The target is a glycosyl hydrolase 36 catalytic domain-containing protein from Pseudomonadota, and the sequence used here may represent one domain of it.

Target sequence: MNLVGIEGKGESIWLGWFLGTTLQAFIPLAKKRNDNSHIQAWSTYLKHLTKSLEKNGWDGAWYRRGYFDDGTPLGSKINDECQIDTIAQSWSVISQMASPKRQKQAMTSMLEHLYDEKGGLIRLFWPPFDKTTLEPGYIKGYPPGIRENGGQYTHGAIWSILALAEMGESDKAYAFIFYD

The binding site is mostly helical. Target residues W14, L15, F18, L19, T22, L23, A25, F26 and L29 form a long, largely nonpolar stretch that ends in the positive charges of K32 and R33. Around it lie W42, Y45, I87, W91, H155 and W159.

The starting design is a 74-residue minibinder that meets this surface with its strands, a helix and the loop leading into that helix.

Starting sequence: GDIFIFKFEDISAIFYFDKKLLLLMIRNGNTSLKLMLKSNDDDDPFDDEERKIIRKYLLLAKLFFSDFGFFEKS

The predicted pose of the binder on its target:
């Protein structure tokens, strides 16, 4: 079975964080029902997924967004556009799967590169795609609206606020909601 | 029951929930994950605690996928 982030090809790191959150929600339900086979299977999946995301998703200072089918990363410092993506960082925290050290490092990078302090906005990713942007076929999981930048993505800001609150950075999270 | 479907490129997800069955299928290219929890017959539906956990998760899932603008209703 090929899991997100295991082979580093044609995979989405941000989706991998969400899948881990899914497993974490399902395992307690299986425990409540004494479903030992699913408890074991899903706990094993969660462990392997966590290891794969940490091994294959880390770009050195933040988590990548994903990979093209040929294994080329996206959301990496080696890319021309979309070098860092907020959802991959925020969800490394929200899923509670990334190590505390990498959570802090990823969120620091996200604030450094994606927070527009002047506008009080968190960009979805940076640098933005322009009129010659990568087509959806290059990066599986990118929505057609990836050319829209800045504060157009309210949910991106919400995920960043939730992640900061989870890390105990409530003052920073509060500033994003109520700046002015 | 409640169903929602997300499709974008090679990513698809189906979430289904009623009083006895929680099912999700998430596919990304050649990779898939299918999770199912079901009660025995009508005598053992999800209780209030289980339903609260499930509905919280489904709300989170809906919000997560809506960031990409490709949210289909059943």
């Amino acid at each position: 079975m090929n899991l997100v982030g295991i082979e580093g090809k044609g995979e989405s790191i941000w989706l991998g964080w969400f899948l881990g959150t899914t497993l974490q929600a399902f395992i307690p339900l299986a425990k409540k029902r004494n479903d030992n086979s699913h408890i074991q299977a899903w706990s094993t999946y969660l462990k392997h997924l966590t290891k794969s995301l940490e091994k294959n998703g880390w770009d050195g200072a933040w988590y990548r967004r994903g990979y093209f089918d040929d294994g080329t990363p996206l959301g990496s410092k080696i890319n021309d556009e979309c070098q860092i993506d907020t959802i991959a960082q925020s969800w490394s925290v929200i899923s509670q799967m990334a190590s505390p050290k990498r959570q802090k490092q990823a969120m620091t990078s996200m604030l450094e590169h994606l927070y527009d302090e002047k506008g009080g906005l968190i960009r979805l990713f940076w640098p933005p795609f322009d009129k010659t942007t990568l087509e959806p076929g290059y990066i599986k999981g990118y929505p057609p609206g990836i050319r829209e930048n800045g504060g157009q993505y309210t949910h991106g800001a919400i995920w960043s606020i939730l992640a900061l609150a989870e890390m105990g950075e409530s003052d920073k999270a509060y500033a994003f909601i109520f700046y002015d | 029951g409640d169903i929602f479907i997300f499709k974008f490129e090679d990513i698809s997800a189906i979430f289904y929930f009623d009083k006895k069955l929680l099912l999700l299928m998430i596919r990304n290219g050649n990779t898939s994950l299918k999770l199912m929890l079901k009660s025995n017959d009508d005598d053992d539906p999800f209780d209030d605690e289980e339903r609260k956990i499930i509905r919280k998760y489904l709300l989170l899932a809906k919000l997560f996928f809506s960031d990409f603008g490709f949210f289909e209703k059943s």

All structures and outcomes below are computed, and no binding has been measured. Each candidate is made from the best design so far and compared with it.

## Candidate 1: L35K

Binder L35, in the fourth strand, nestles against target L23, F26 and W42. With L35K, predicted affinity falls sharply. The model finds no reliable pose, so no new contacts can be assigned. A likely reason is that lysine brings a charge into a nonpolar patch, where it would give up water without gaining an opposite charge.

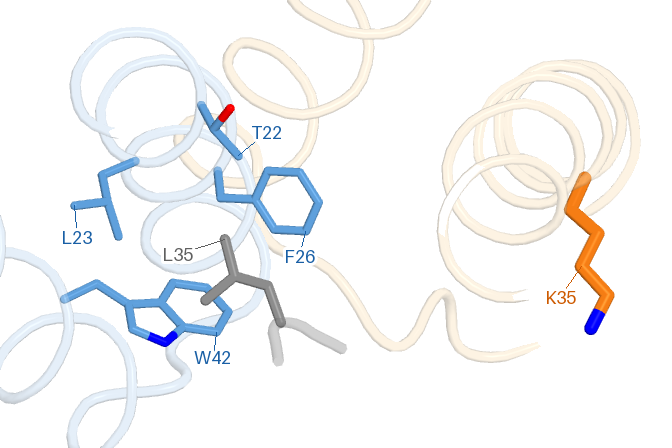
L35K is overlaid on the earlier pose near target T22, L23, F26 and W42, with the old side chain gray, the new one orange and target residues blue. In every panel, a dashed line is a polar contact in that particular model; the text counts only contacts that most of the models share.

## Candidate 2: F46Q

In the loop before the binder's helix, F46 lies against target R33. Replacing it with glutamine gives a much poorer predicted binder.

Q46 only grazes R33, and the pose shifts. Binder F6 picks up target L15, G16 and L19, while binder I11, L22 and N28 lose their contacts with target W14, F26 and L15, respectively. An aromatic ring offers arginine a broad, electron-rich face, and losing that face may loosen the loop's hold.

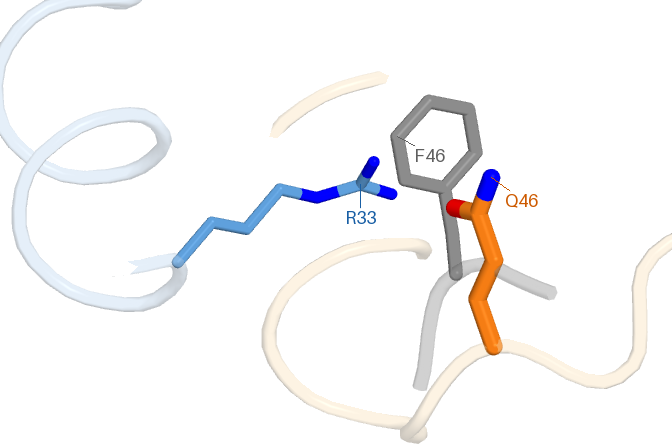
F46Q is shown beside target R33.

## Candidate 3: L35Y

This edit puts tyrosine in place of binder L35, the leucine that touches target L23, F26 and W42. The candidate is far less likely to bind, by the model, and its placement is too uncertain to interpret.

Tyrosine is largely nonpolar, but it is also bulky, rigid and tipped with a hydroxyl. Together with the lysine result, this suggests that the patch favors a compact, wholly nonpolar side chain.

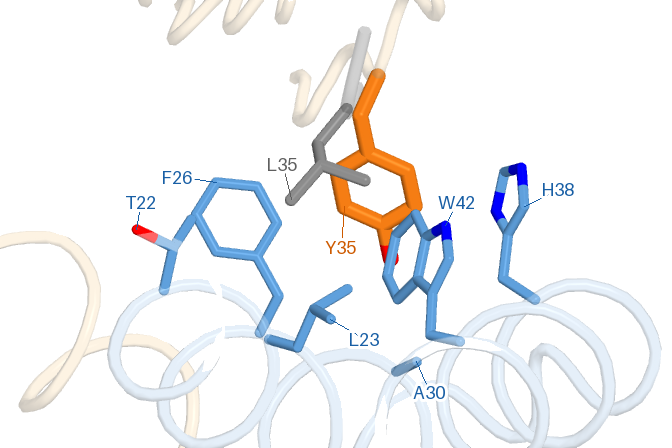
L35Y is superimposed on the earlier pose among target T22, L23, F26, A30, H38 and W42.

## Candidate 4: S39V

Binder S39 sits in a loop and makes only glancing contact with target R33. Computed binding goes down steeply with S39V, and no dependable pose emerges. So slight a contact does not explain the loss. Serine may instead help shape the loop through its small size or its hydroxyl, both of which valine lacks.

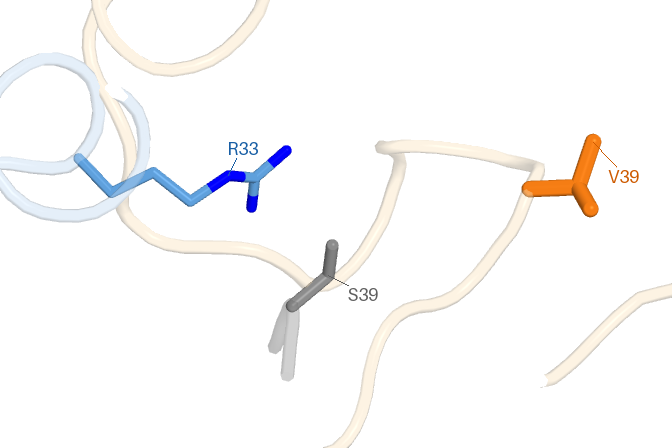
S39V is placed on the earlier pose next to target R33.

## Candidate 5: F46D

Here binder F46, whose ring rests against target R33, becomes a negatively charged aspartate. Predicted affinity falls a long way.

D46 forms no lasting contact with the target, despite the arginine's opposite charge. The pose moves, binder P45 loses its backbone hydrogen bond to R33, and binder L35 and L37 lose target L23 and L29, respectively. Since glutamine also fares badly, the ring's broad surface appears to matter more here than polarity or charge.

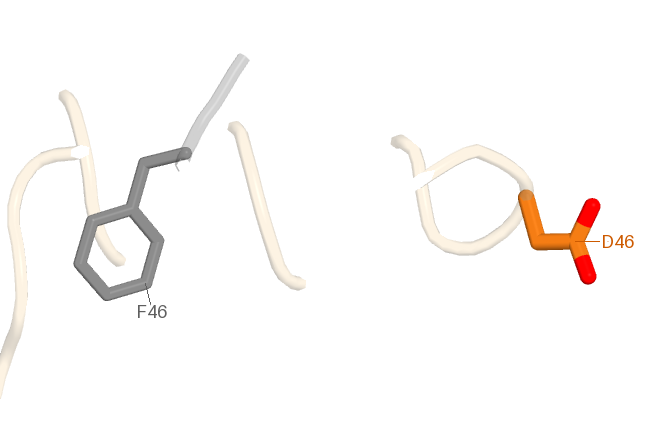
F46D is shown with the old binder overlaid on the new pose, where no target residue is near enough to draw.

## Candidate 6: T31A

T31, in the binder's fourth strand, touches target N2. Trimming it to alanine makes the design much less likely to bind, by the model, which cannot place it with confidence. The edit removes most of the side chain available to meet N2. Threonine also suits strands better than alanine does, so the cause could lie in the binder's own fold.

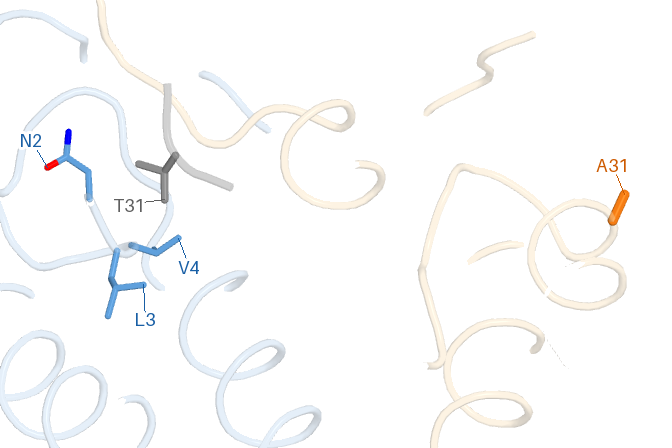
T31A is overlaid on the earlier pose near target N2, L3 and V4.

## Candidate 7: D10L

Binder D10 is a loop residue with no persistent target contact. The D10L candidate is a far poorer predicted binder and has no well-defined pose. The contacts offer no explanation, although aspartate often stabilizes turns in a way that leucine cannot.

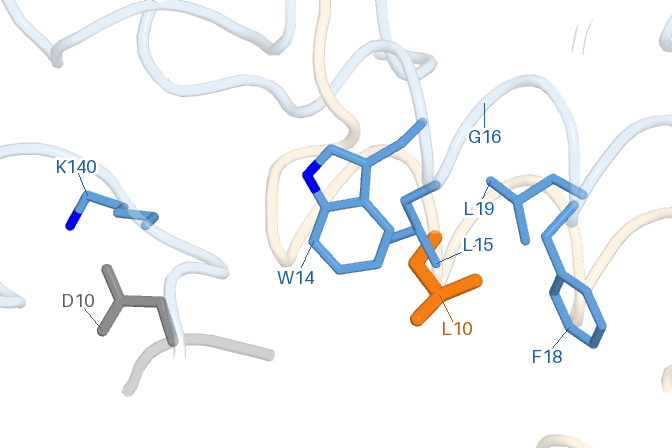
D10L is superimposed on the earlier pose near target W14, L15, G16, F18, L19 and K140.

## Candidate 8: M36L

M36, in the binder's fourth strand, only brushes target H38 and W42. Changing it to leucine sends computed binding far down and leaves the pose unresolved.

Those faint contacts do not account for the result. Neighboring side chains in a strand point in opposite directions, so with binder L35 facing the target, M36 may serve the binder's own packing. A branched leucine might fit there less well than a flexible methionine.

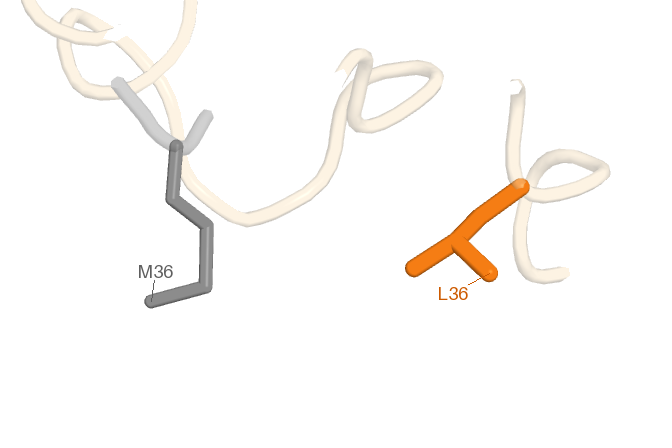
M36L is placed on the earlier pose, with no target residue close enough to appear.

## Candidate 9: F64W

On the binder's helix, F64 sits among the aromatic rings of target W14, F18 and W91. When it becomes tryptophan, predicted affinity falls.

W64 keeps F18 and W91 but trades W14 for target L15, and binder D67 adds contact with target W159. Meanwhile, binder L24, I26 and N28 lose target F26, L19 and L15, respectively. The larger ring may be accommodated at the expense of the third strand's fit.

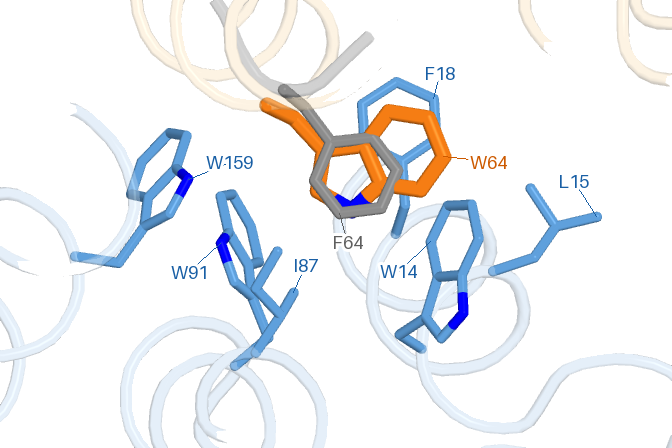
F64W is shown amid target W14, L15, F18, I87, W91 and W159.

## Candidate 10: S39M

Binder S39, the loop serine that grazes target R33, now becomes methionine. Computed binding drops heavily, and the model settles on no trustworthy pose. The contacts again leave this unexplained. Both a branched and a flexible nonpolar replacement fare badly, which is consistent with the loop needing a small, polar residue.

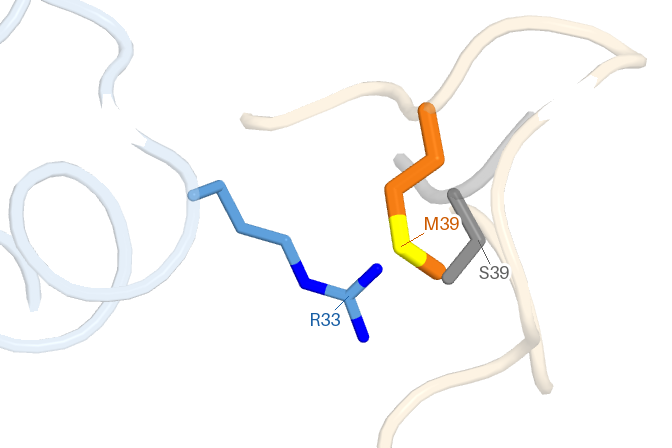
S39M is shown alongside target R33.

## Candidate 11: I11V

Binder I11, in the second strand, leans on target W14 and L15. Shortening it to valine leaves predicted affinity about the same, and the edit is not kept.

V11 no longer contacts the target consistently. Elsewhere, binder T31 gains a hydrogen bond to target E11, and binder F71 reaches target Y153. These gains may offset the loss, or the isoleucine's contacts may contribute little.

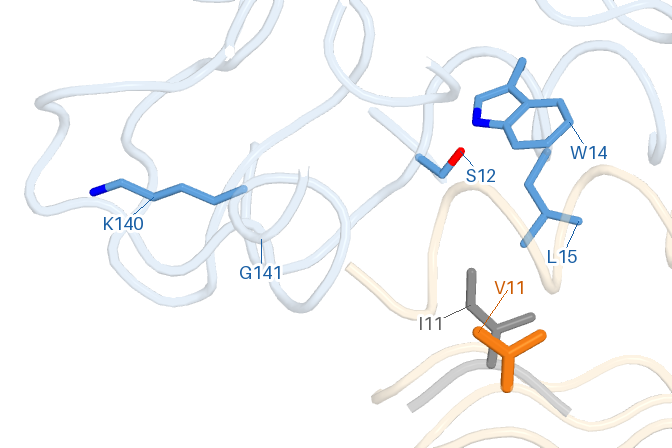
I11V is shown near target S12, W14, L15, K140 and G141.

## Candidate 12: F15L+L22R

Binder F15, in the second strand, has no regular target contact, while binder L22, in the third, touches target F26. Editing both yields a poorer predicted binder.

The new leucine reaches target L19, but the arginine finds no stable partner, and the pose shifts. Binder F6 gains target L15, G16 and L19, while binder I11, L24 and I26 lose target W14, T22 and L19, respectively. Replacing a nonpolar contact with a charge is a plausible cause, but the two edits cannot be judged separately.

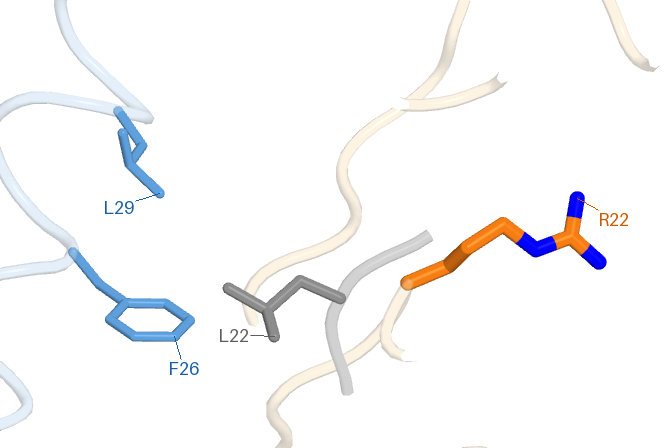
L22R, one edit of the pair, is shown near target F26 and L29.

## Candidate 13: D67S

Near the end of the binder's helix, D67 rests against target H155 and hydrogen-bonds to both H155 and W159. With serine in its place, computed binding goes up. This becomes the best design so far, and D67S is carried forward.

S67 touches both residues and retains the hydrogen bond to W159, though not the one to H155. Binder T31 gains target M1, and binder L24 loses target F26. A small, neutral hydroxyl probably serves this aromatic surface without the cost of partly burying a charge.

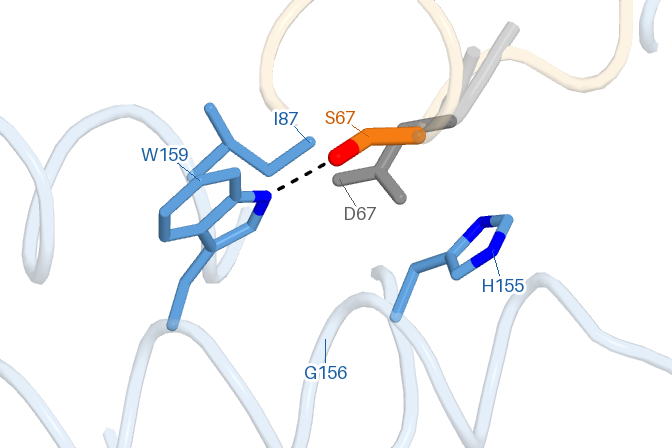
D67S is shown with target I87, H155, G156 and W159.

## Candidate 14: N28L

In the best design so far, N28 on the binder's third strand hydrogen-bonds to the backbone of target L3. The N28L candidate is far less likely to bind, by the model.

It adopts a different pose, in which L28 has no enduring target contact. Leucine resembles asparagine in size, but its side chain cannot form hydrogen bonds, so the edit may remove a polar link that helps position the strand.

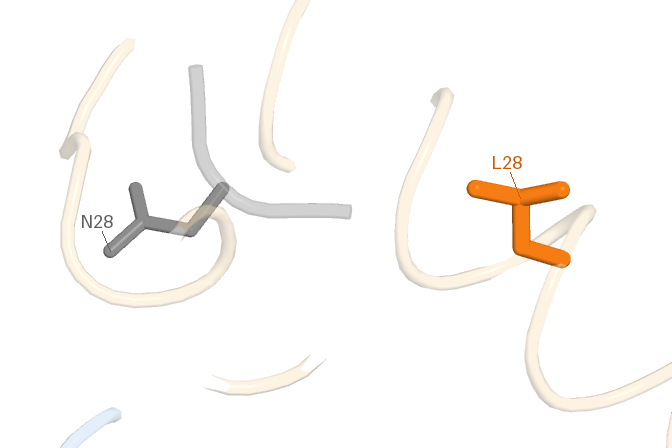
N28L is shown with the old binder superimposed on the new pose, and no target residue lies within drawing range.

## Candidate 15: L33I+I53H

Binder L33, in the fourth strand, contacts target L19 and Y45, and binder I53, on the helix, contacts target L29. With both edits, predicted affinity rises. They join D67S in the best design so far.

I33 keeps the same partners. H53 still touches L29 and adds a hydrogen bond to the backbone of target A25, while binder T31 loses target M1. Isoleucine's preference for strands could help, as could histidine's ability to combine packing with a polar bond. Neither edit is tested alone, so neither can claim the gain.

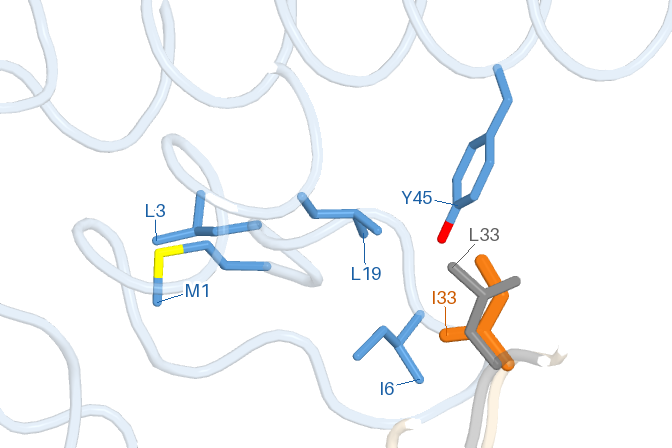
L33I, one of the paired edits, is shown among target M1, L3, I6, L19 and Y45.

## Candidate 16: L24M+D44Y

Binder L24, in the third strand, touches target T22. Binder D44, in the loop, holds target R33 through a salt bridge and a backbone hydrogen bond. Computed binding is essentially unchanged by the two edits, and neither is carried forward.

M24 reaches target F26 as well as T22, and binder H53 now also nestles against target A25, but Y44 makes no sustained target contact. Extra packing may balance the lost polar links, or both effects may be small.

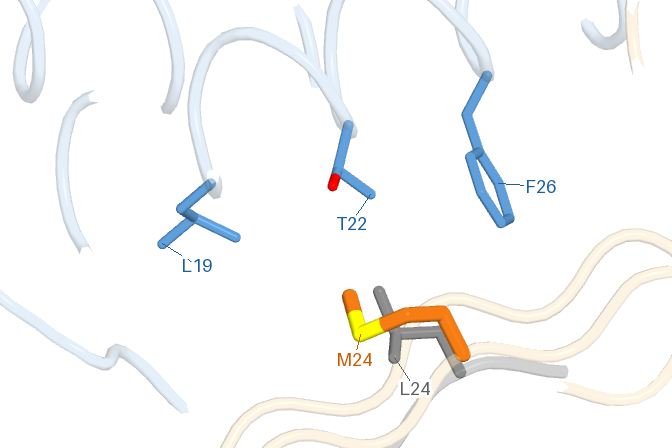
L24M, one of the two edits, is shown near target L19, T22 and F26.

## The final design and the target's preferences

The best design overall is candidate 15, which carries L33I+I53H+D67S. It is a far better predicted binder than the start, and its interface is modelled with confidence.

Final sequence: GDIFIFKFEDISAIFYFDKKLLLLMIRNGNTSIKLMLKSNDDDDPFDDEERKHIRKYLLLAKLFFSSFGFFEKS

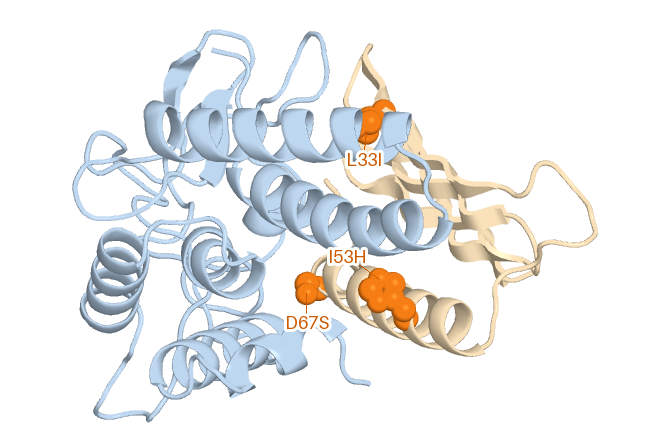
The final complex shows the target in pale blue, the binder in pale orange and the side chains that differ from the start as orange spheres.

The predictions favor nonpolar side chains of fitting size along the target's central stretch. Binder L35 suits the patch formed by target L23, F26 and W42, and phenylalanine is preferred to tryptophan at binder position 64. Binder Y57, L60, F65 and F68 extend the helix's contact surface, although none is varied here.

Toward the edges, the predictions favor an aromatic ring at binder position 46 against target R33, and a small, neutral hydrogen-bonding residue at 67 beside target H155 and W159. Binder I33 and H53 are favored as a pair. Binder D44, D47 and E50 complement the charges of target K32 and R33, though D44 can be replaced without net predicted loss when L24M accompanies the change.

The edits to avoid are lysine or tyrosine at binder position 35, glutamine or aspartate at 46, and nonpolar replacements for N28 or S39. Binder D10, T31 and M36 are also best retained: even with little or no target contact, each is predicted to matter greatly.